Designing a minibinder against a DUF6985 domain-containing protein

Our target is a DUF6985 domain-containing protein from Gemmatimonadaceae.

Target sequence: MGLFGPDPYTDAHFGVFTRRRGVWIARTALPGLGTVELCVAGDRKAPNQPSLALAHEAALQYRALREEIGRLLFEHLEPYADAVREGELEADAFNPAALRGPDDVWSHVEVLAVHVDTARQSFPIEVQVQVAWDEEHTLGLRIRDGRLVELCGSVLPPSA

Starting binder sequence: MSFKISLSYIRRDDDDGYYPALRIEDDDGNVYYIIPSDASAFRKIFRMDFKSLRRLVRRFLRR

Backbone model:
Amino acid sequence: MGLFGPDPYTDAHFGVFTRRRGVWIARTALPGLGTVELCVAGDRKAPNQPSLALAHEAALQYRALREEIGRLLFEHLEPYADAVREGELEADAFNPAALRGPDDVWSHVEVLAVHVDTARQSFPIEVQVQVAWDEEHTLGLRIRDGRLVELCGSVLPPSA
Amino acid sequence: MSFKISLSYIRRDDDDGYYPALRIEDDDGNVYYIIPSDASAFRKIFRMDFKSLRRLVRRFLRR
Repeated sequence: MGLFGPDPYTDAHFGVFTRRRGVWIARTALPGLGTVELCVAGDRKAPNQPSLALAHEAALQYRALREEIGRLLFEHLEPYADAVREGELEADAFNPAALRGPDDVWSHVEVLAVHVDTARQSFPIEVQVQVAWDEEHTLGLRIRDGRLVELCGSVLPPSA
Repeated sequence: MSFKISLSYIRRDDDDGYYPALRIEDDDGNVYYIIPSDASAFRKIFRMDFKSLRRLVRRFLRR
């Protein structure tokens, strides 16, 4: 009875959350994002209710920002593409210089996790992605009130 | 003694644009953002990989 940690929490919509590293994690399909780790803040008993409620809106807010995110991800790629063109970076499995615009980035982006914490007022939602041009970092797309406030260049991986 | 360096974009308050910034995280978990107009601060913080930092700063200044 909880000897090795809190009991799982079952949500009718998202499924089963387990607590790991101080957050509640469910592997769930989110519209337009595929199957991801949904990480919701909360105490040892359950995800907190405001954050769980916001989690229902996170995919919609992300999808509404898709065009802007695509443009920004392409801007993030441009220094890597320039480094390849100038011979300062080797292009092994993936060549960022081959991408021609924002629409080309999406086949090279993987959504790993969605973190939701209403107490984090600066960015209650963070969508974490892996991009093919930056193998060293997981990127964080930080969202507040339906607006993208930051593309963070390095966040911790969701399964740490 | 060592730093994690990454490329971030921070939303500007006055329009839909973003500042390009070098995001620097030290061994203690402190986070700093260096916006390209301050190249001397890059050298103080990231002397180990000066060529890479300089190239990133030059790239962003062309924007």

Every structure and binding effect here is computed, and none is measured.

We begin with the binder variant carrying Ile10Met, Arg11Met and Arg55Gln, whose predicted binding is on par with that of the starting design. Met10 rests against the target's Glu150, as isoleucine did. Met11 removes a positive charge near the target's Arg147 and keeps the backbone hydrogen bond to Val149, which needs no particular side chain. Position 55 makes no lasting contact either way. The starting sequence remains our working design.

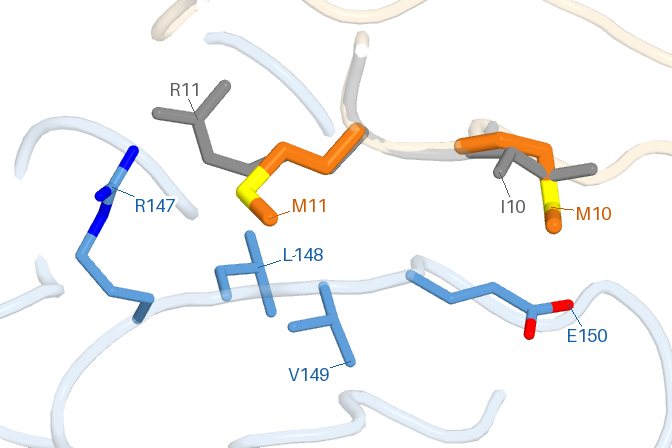
Arg11Met and Ile10Met beside target Arg147, Leu148, Val149 and Glu150, with old side chains gray, new ones orange and target residues blue. Dashes in these pictures mark polar contacts in a single prediction; the text follows the consensus of the predictions, so the two can differ.

Next we evaluate Lys4Arg, Tyr9Phe and Ala39Lys, which together help predicted binding. On the binder's first strand, Arg4 reaches the target's Leu156, where lysine had no stable contact. Phe9 gives up tyrosine's hydrogen bond to the backbone of the target's Glu75, but still lies against Leu72, Glu75 and His76 and adds Leu151. A plain ring plausibly suits that partly greasy site. Lys39 has no regular partner yet. All three mutations enter the working design.

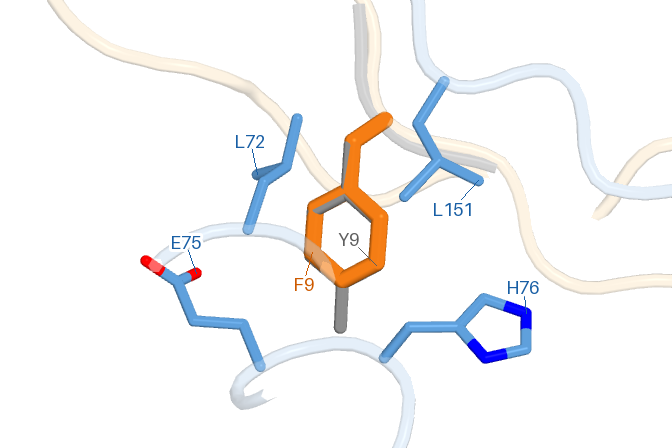
Tyr9Phe among target Leu72, Glu75, His76 and Leu151.

Think of Leu7Met with Tyr18Ile as a predicted upgrade to binding. Met7 still touches the target's His76 and Pro79, and trades a hydrogen bond with His76 for a backbone pairing with Gly153. Ile18, on the second strand, loses tyrosine's hydrogen bonds to the target's Glu68 and Leu148 but keeps its nonpolar contacts with Leu72 and Leu148. The binder's Arg11 now bonds to the Leu148 backbone, perhaps using the vacated room. We keep both mutations.

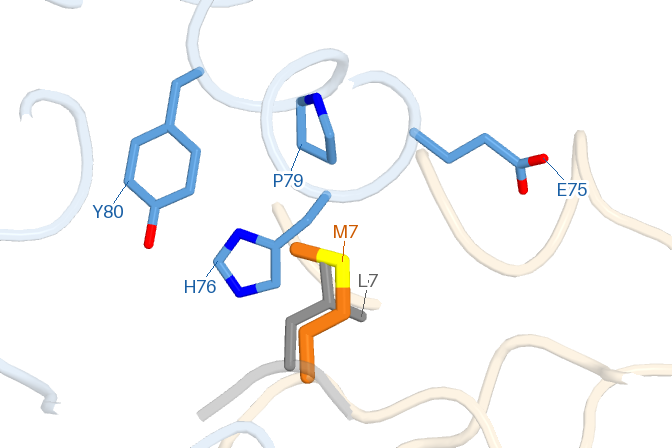
Leu7Met near target Glu75, His76, Pro79 and Tyr80.

Incorporating Ser6Ile, Phe46Ala and Leu53Lys is expected to boost affinity. Ile6 extends serine's contact with the target's Gly153 to Ser154, and its branched side chain suits a strand. Ala46, in the first helix, retains the target's Pro79 but lets go of Tyr80, while position 53 stays off the interface. Elsewhere, the binder's Arg23 gains a salt bridge to the target's Glu150, and Met7 stops leaning on His76 and Pro79. We cannot apportion the credit, and all three go forward.

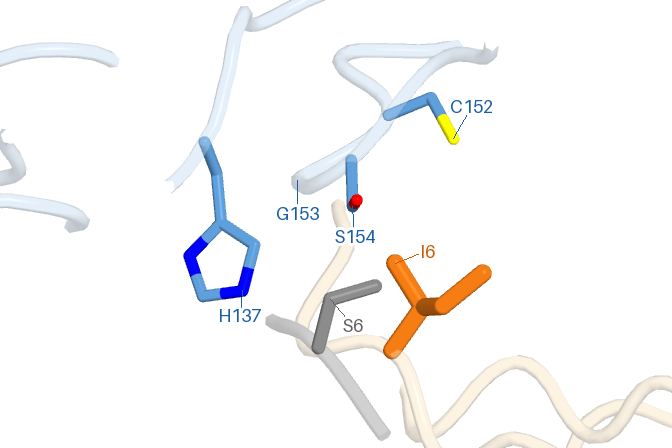
Ser6Ile beside target His137, Cys152, Gly153 and Ser154.

With Phe9Asn, Arg11Tyr and Ala46Phe, the modelled binder holds the target far less firmly. No reliable bound arrangement emerges, so we can only reason from what was removed. Asparagine cannot cover the target's Leu72 and Leu151 as a ring does, and tyrosine cannot replace the salt bridge Arg11 now makes with the target's Glu68. Phe46 was present in earlier designs, making it a less likely cause.

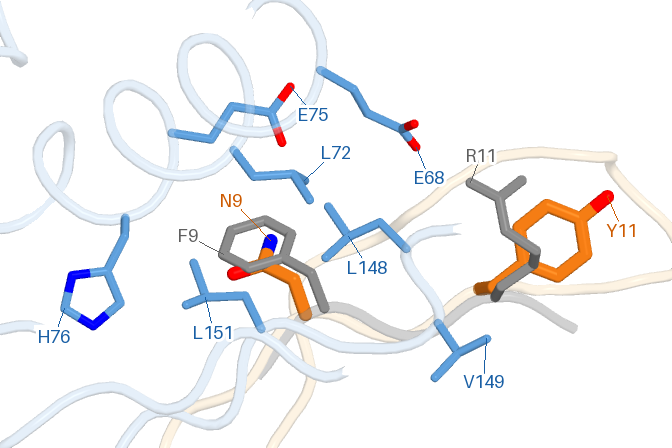
Phe9Asn and Arg11Tyr with target Glu68, Leu72, Glu75, His76, Leu148, Val149 and Leu151.

Now consider the Phe9Ser, Ile10Leu and Arg11Phe variant, whose computed binding is far weaker than that of the working design. Its placement on the target is uncertain too. These neighbours form the stretch that pairs with the target's Val149 and Leu151. Since methionine was tolerated at 10 and 11, I suspect the gap left by little Ser9, though a rigid ring at 11 could also interfere.

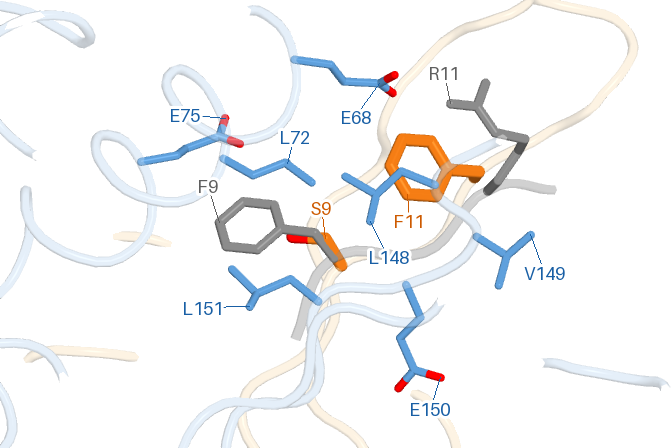
Arg11Phe and Phe9Ser with target Glu68, Leu72, Glu75 and Leu148 through Leu151.

When we assess Ile6Leu, Met7Arg and Tyr33Phe, they hurt predicted binding. Leu6 keeps the target's Ser154 but loses Gly153. Phe33, on the third strand, still touches the target's Glu150 but has no hydroxyl to bond with it. Arg7 adds packing and a hydrogen bond at the target's His76, apparently too little to compensate. The working design stays.

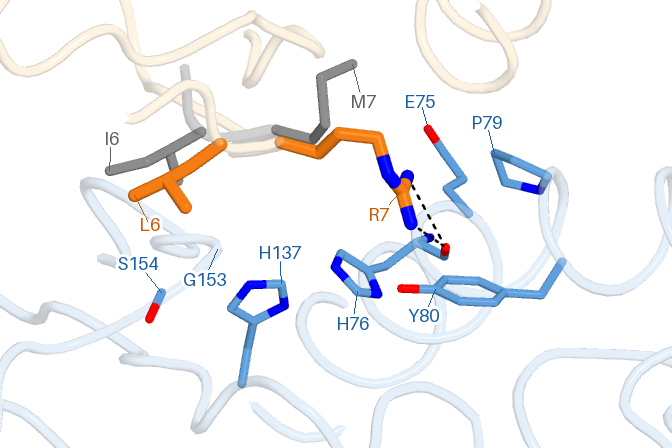
Met7Arg and Ile6Leu near target His76, Pro79, His137, Gly153 and Ser154.

Think of Phe9His, Asp27Glu and Ala41Glu as roughly neutral for predicted binding. His9 preserves the contact with the target's Leu72 and the backbone pairing with Leu151. It packs less widely than phenylalanine but hydrogen-bonds to the target's Glu75, so a polar ring may repay what it loses. Positions 27 and 41 have no persistent target contact. We do not adopt this variant.

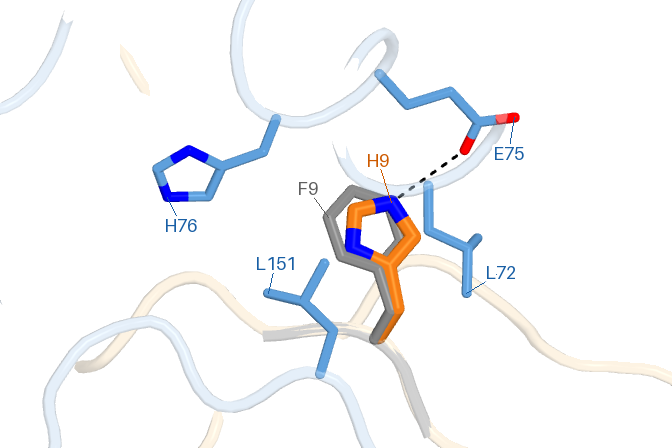
Phe9His among target Leu72, Glu75, His76 and Leu151.

Introducing Met7His and Arg43Glu is predicted to reduce affinity sharply. His7 keeps the backbone bond to the target's Gly153. Arg43, however, formed salt bridges with Glu78 and Asp82 on the target's helix, and glutamate puts a negative charge beside both. The binder's Lys39 also loses a salt bridge it has acquired with Glu75, and Ala46 and Arg47 leave Pro79. Repulsion probably pushes the two helices apart.

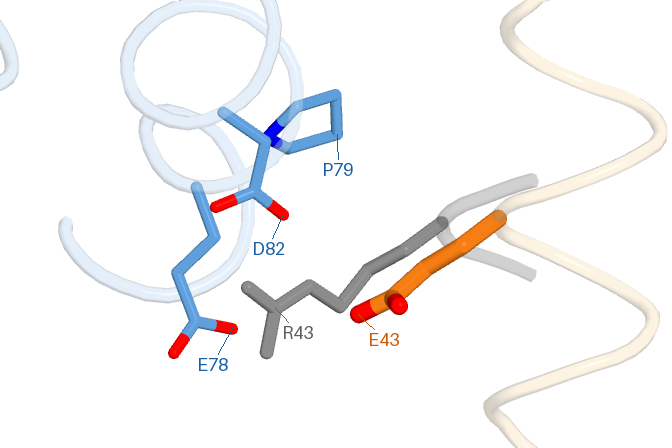
Arg43Glu facing target Glu78, Pro79 and Asp82.

With Ile10Tyr, Tyr33Asn and Lys39Gln, the binder is expected to grip the target much less firmly. Tyr10 still meets the target's Glu150, but the shorter Asn33 loses both the packing and the hydrogen bond there. Neutral Gln39 abandons the salt bridge with the target's Glu75. Two acidic residues thus each lose a partner, which could account for the drop.

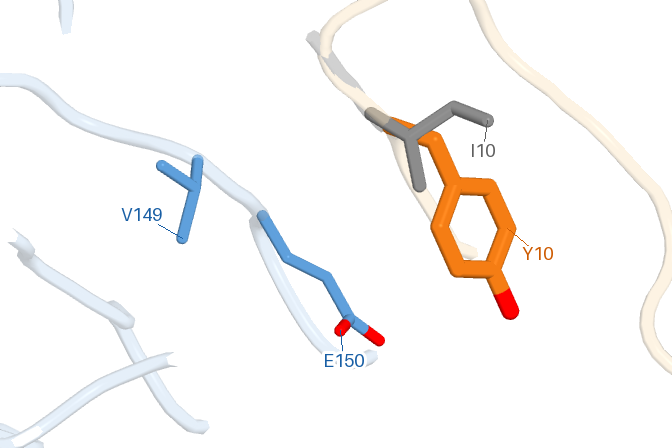
Ile10Tyr beside target Val149 and Glu150.

For the Arg4Met, Ile6Met and Phe9Leu variant, predicted binding is far weaker than the working design's. The model finds no trustworthy way to dock it. Met4 cannot reproduce arginine's hydrogen bond to the target's Ser154, Met6 lacks isoleucine's branching, and Leu9 is greasy but not flat. Hydrophobicity alone seems insufficient along this strand, though we cannot single out a position.

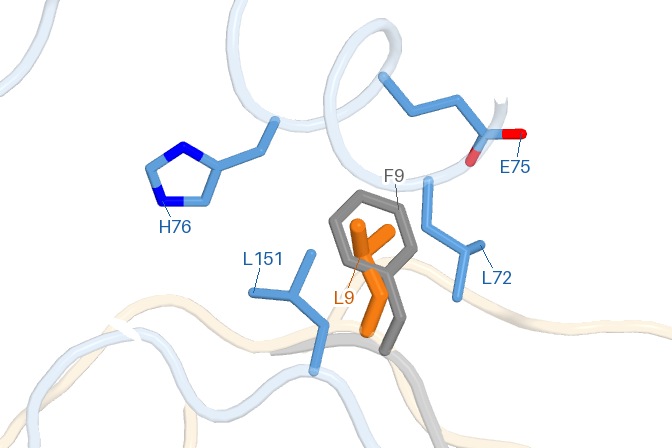
Phe9Leu among target Leu72, Glu75, His76 and Leu151.

We then evaluate Ile10Phe with Arg47Tyr, a pair that hurts computed binding badly. Phe10 only grazes the target's Val149 and Glu150, and the binder's Ser8 loses its hydrogen bond to Gly153. Tyr47 touches the target's Pro79 and Ala83 and bonds to the backbone of Pro79 and Tyr80, but forfeits arginine's salt bridges to Glu86 and Glu88. On such an acidic surface, charge is probably worth more.

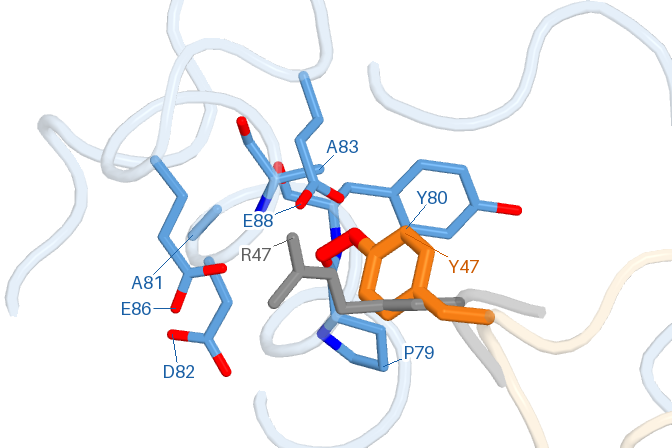
Arg47Tyr near target Pro79, Tyr80, Asp82, Ala83, Glu86 and Glu88.

Think of Met7Asp, Phe9Tyr and Lys39Leu as a large predicted downgrade. There is no dependable complex to inspect. Tyr9 served in the starting design, so suspicion falls on the other mutations. Aspartate is a poor strand former, placed where the binder pairs with the target's Gly153, and Leu39 cannot form a salt bridge with the target's Glu75.

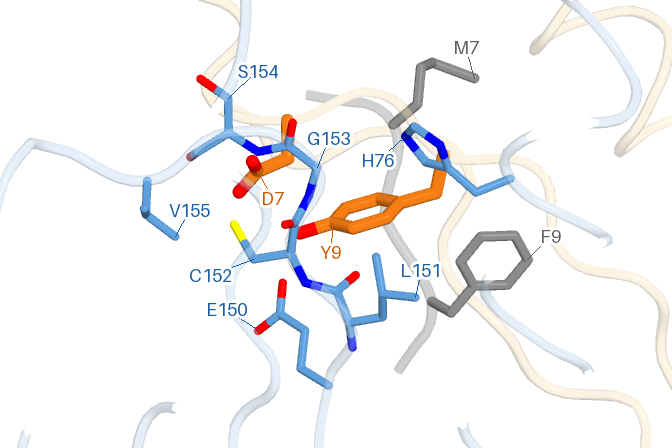
Phe9Tyr and Met7Asp, laid onto the earlier design's pose, with target His76 and Glu150 through Val155.

Adding Phe9Asp and Arg43Ile is expected to lower affinity greatly. Again the binding geometry is unresolved. Asp9 would put a negative charge beside the target's Leu72 and Glu75, while Ile43 would leave the target's Glu78 and Asp82 without their arginine. Either could be costly.

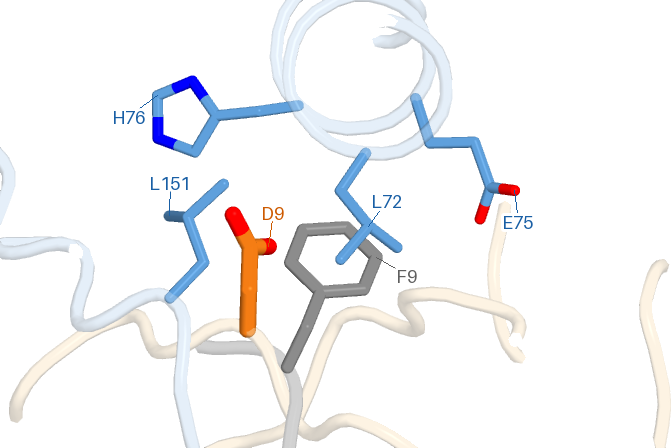
Phe9Asp, laid onto the earlier design's pose, among target Leu72, Glu75, His76 and Leu151.

With Arg23Leu alone, the modelled binder holds on far less firmly. Arg23, on the second strand, forms a salt bridge with the target's Glu150 despite lying near Arg142. Leucine merely brushes the target's Cys152, and the binder's Tyr33 and Arg47 lose their packing against Glu150 and Pro79, respectively. The salt bridge appears to matter much more than the nearby like charge.

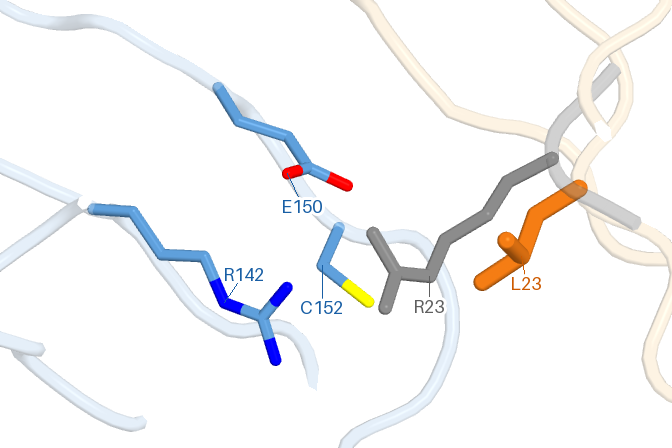
Arg23Leu near target Arg142, Glu150 and Cys152.

Turning to Phe9Asn, Ala46Leu and Arg47Leu, we find predicted binding far below that of the working design. The variant has no convincing position on the target. It gives up the ring at 9 and the salt bridges to the target's Glu86 and Glu88, while adding bulk beside Pro79. These effects cannot be separated.

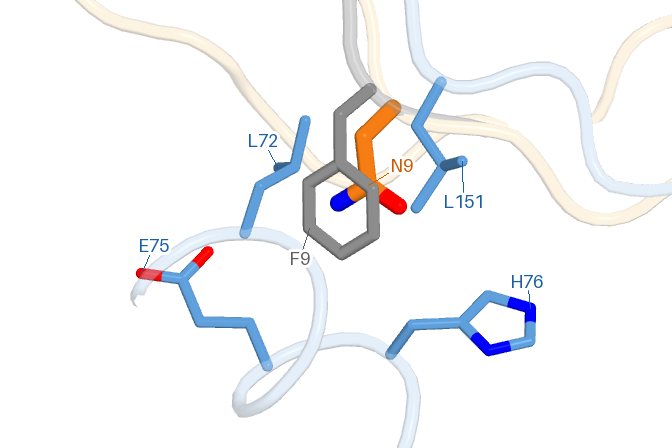
Phe9Asn among target Leu72, Glu75, His76 and Leu151.

Next we assess Phe42Trp, which helps predicted binding. Phenylalanine at this position in the first helix made no consistent target contact, whereas the larger tryptophan reaches the target's Pro79. Aromatic faces sit well against proline rings, a likely source of the gain. The binder's Ile6 also picks up the target's Cys152. Trp42 joins the working design.

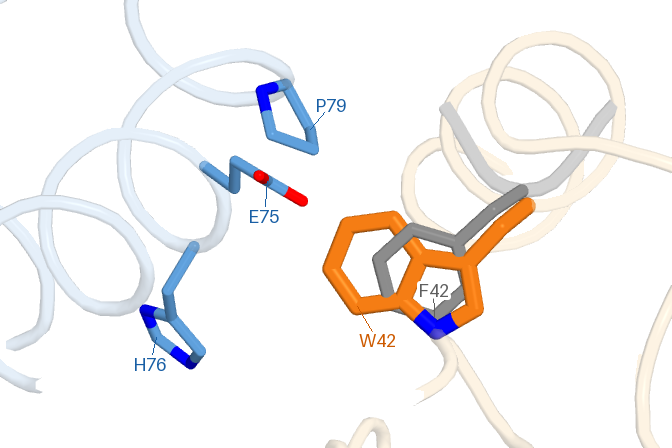
Phe42Trp near target Glu75, His76 and Pro79.

Think of Arg4Lys with Pro20Tyr as a predicted downgrade. Lys4 keeps the charge but loses the hydrogen bond to the target's Ser154 and scarcely reaches Leu156. Tyr20 packs against and bonds to the target's Glu75, which proline hardly touched, yet the binder's Ile18 slips off Leu148. The added contact apparently fails to cover these losses, and we keep neither mutation.

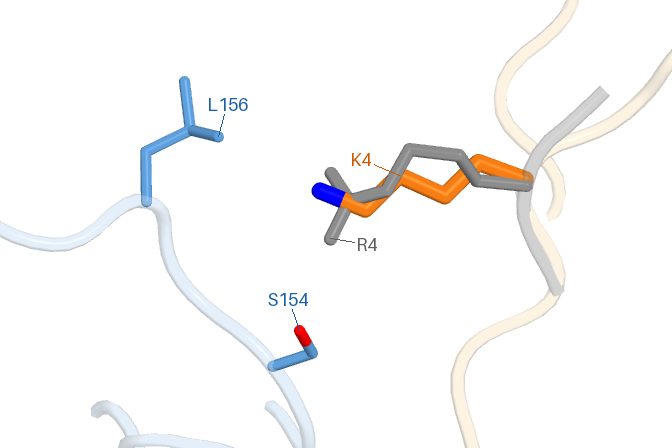
Arg4Lys beside target Ser154 and Leu156.

The best design overall is therefore the Phe42Trp variant, which also carries Lys4Arg, Ser6Ile, Leu7Met, Tyr9Phe, Tyr18Ile, Ala39Lys, Phe46Ala and Leu53Lys. Its predicted binding is far better than at the start, and its interface is modelled with confidence.

Final binder sequence: MSFRIIMSFIRRDDDDGIYPALRIEDDDGNVYYIIPSDKSAWRKIARMDFKSKRRLVRRFLRR

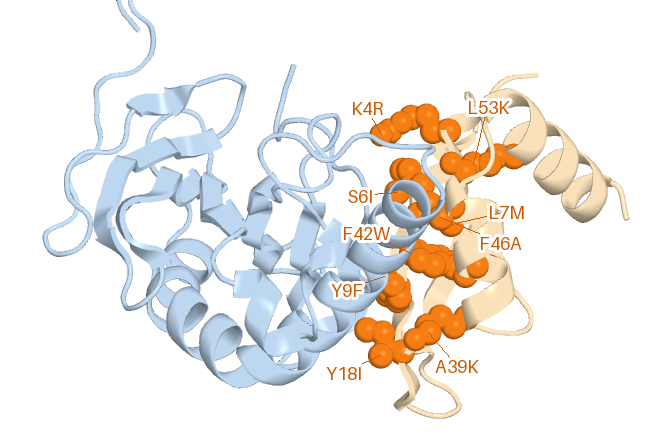
The whole final complex, with the target pale blue, the binder pale orange and side chains that differ from the start as orange spheres.

So what does this target want? The predictions favor a binder strand whose backbone, at positions 7, 9 and 11, pairs with the target's Gly153, Leu151 and Val149. They favor a ring at 9, with phenylalanine and histidine about equal, and Ile18 against the target's Leu72 and Leu148. Arg4 and Ile6 suit the target loop around Ser154, and tryptophan at 42 reaches the target's Pro79, beside a small Ala46.

Around that core, they favor partners for the target's acids: Arg23 and Tyr33 for Glu150, Lys39 near Glu75, Arg43 for Glu78 and Asp82, and Arg47 for Glu86 and Glu88. They argue against stripping those positive charges, placing acids at 7, 9 or 43, removing the ring at 9, or putting one at 10. Only the effects at 23 and 42 were isolated, so the remaining preferences are inferences from mutations made together.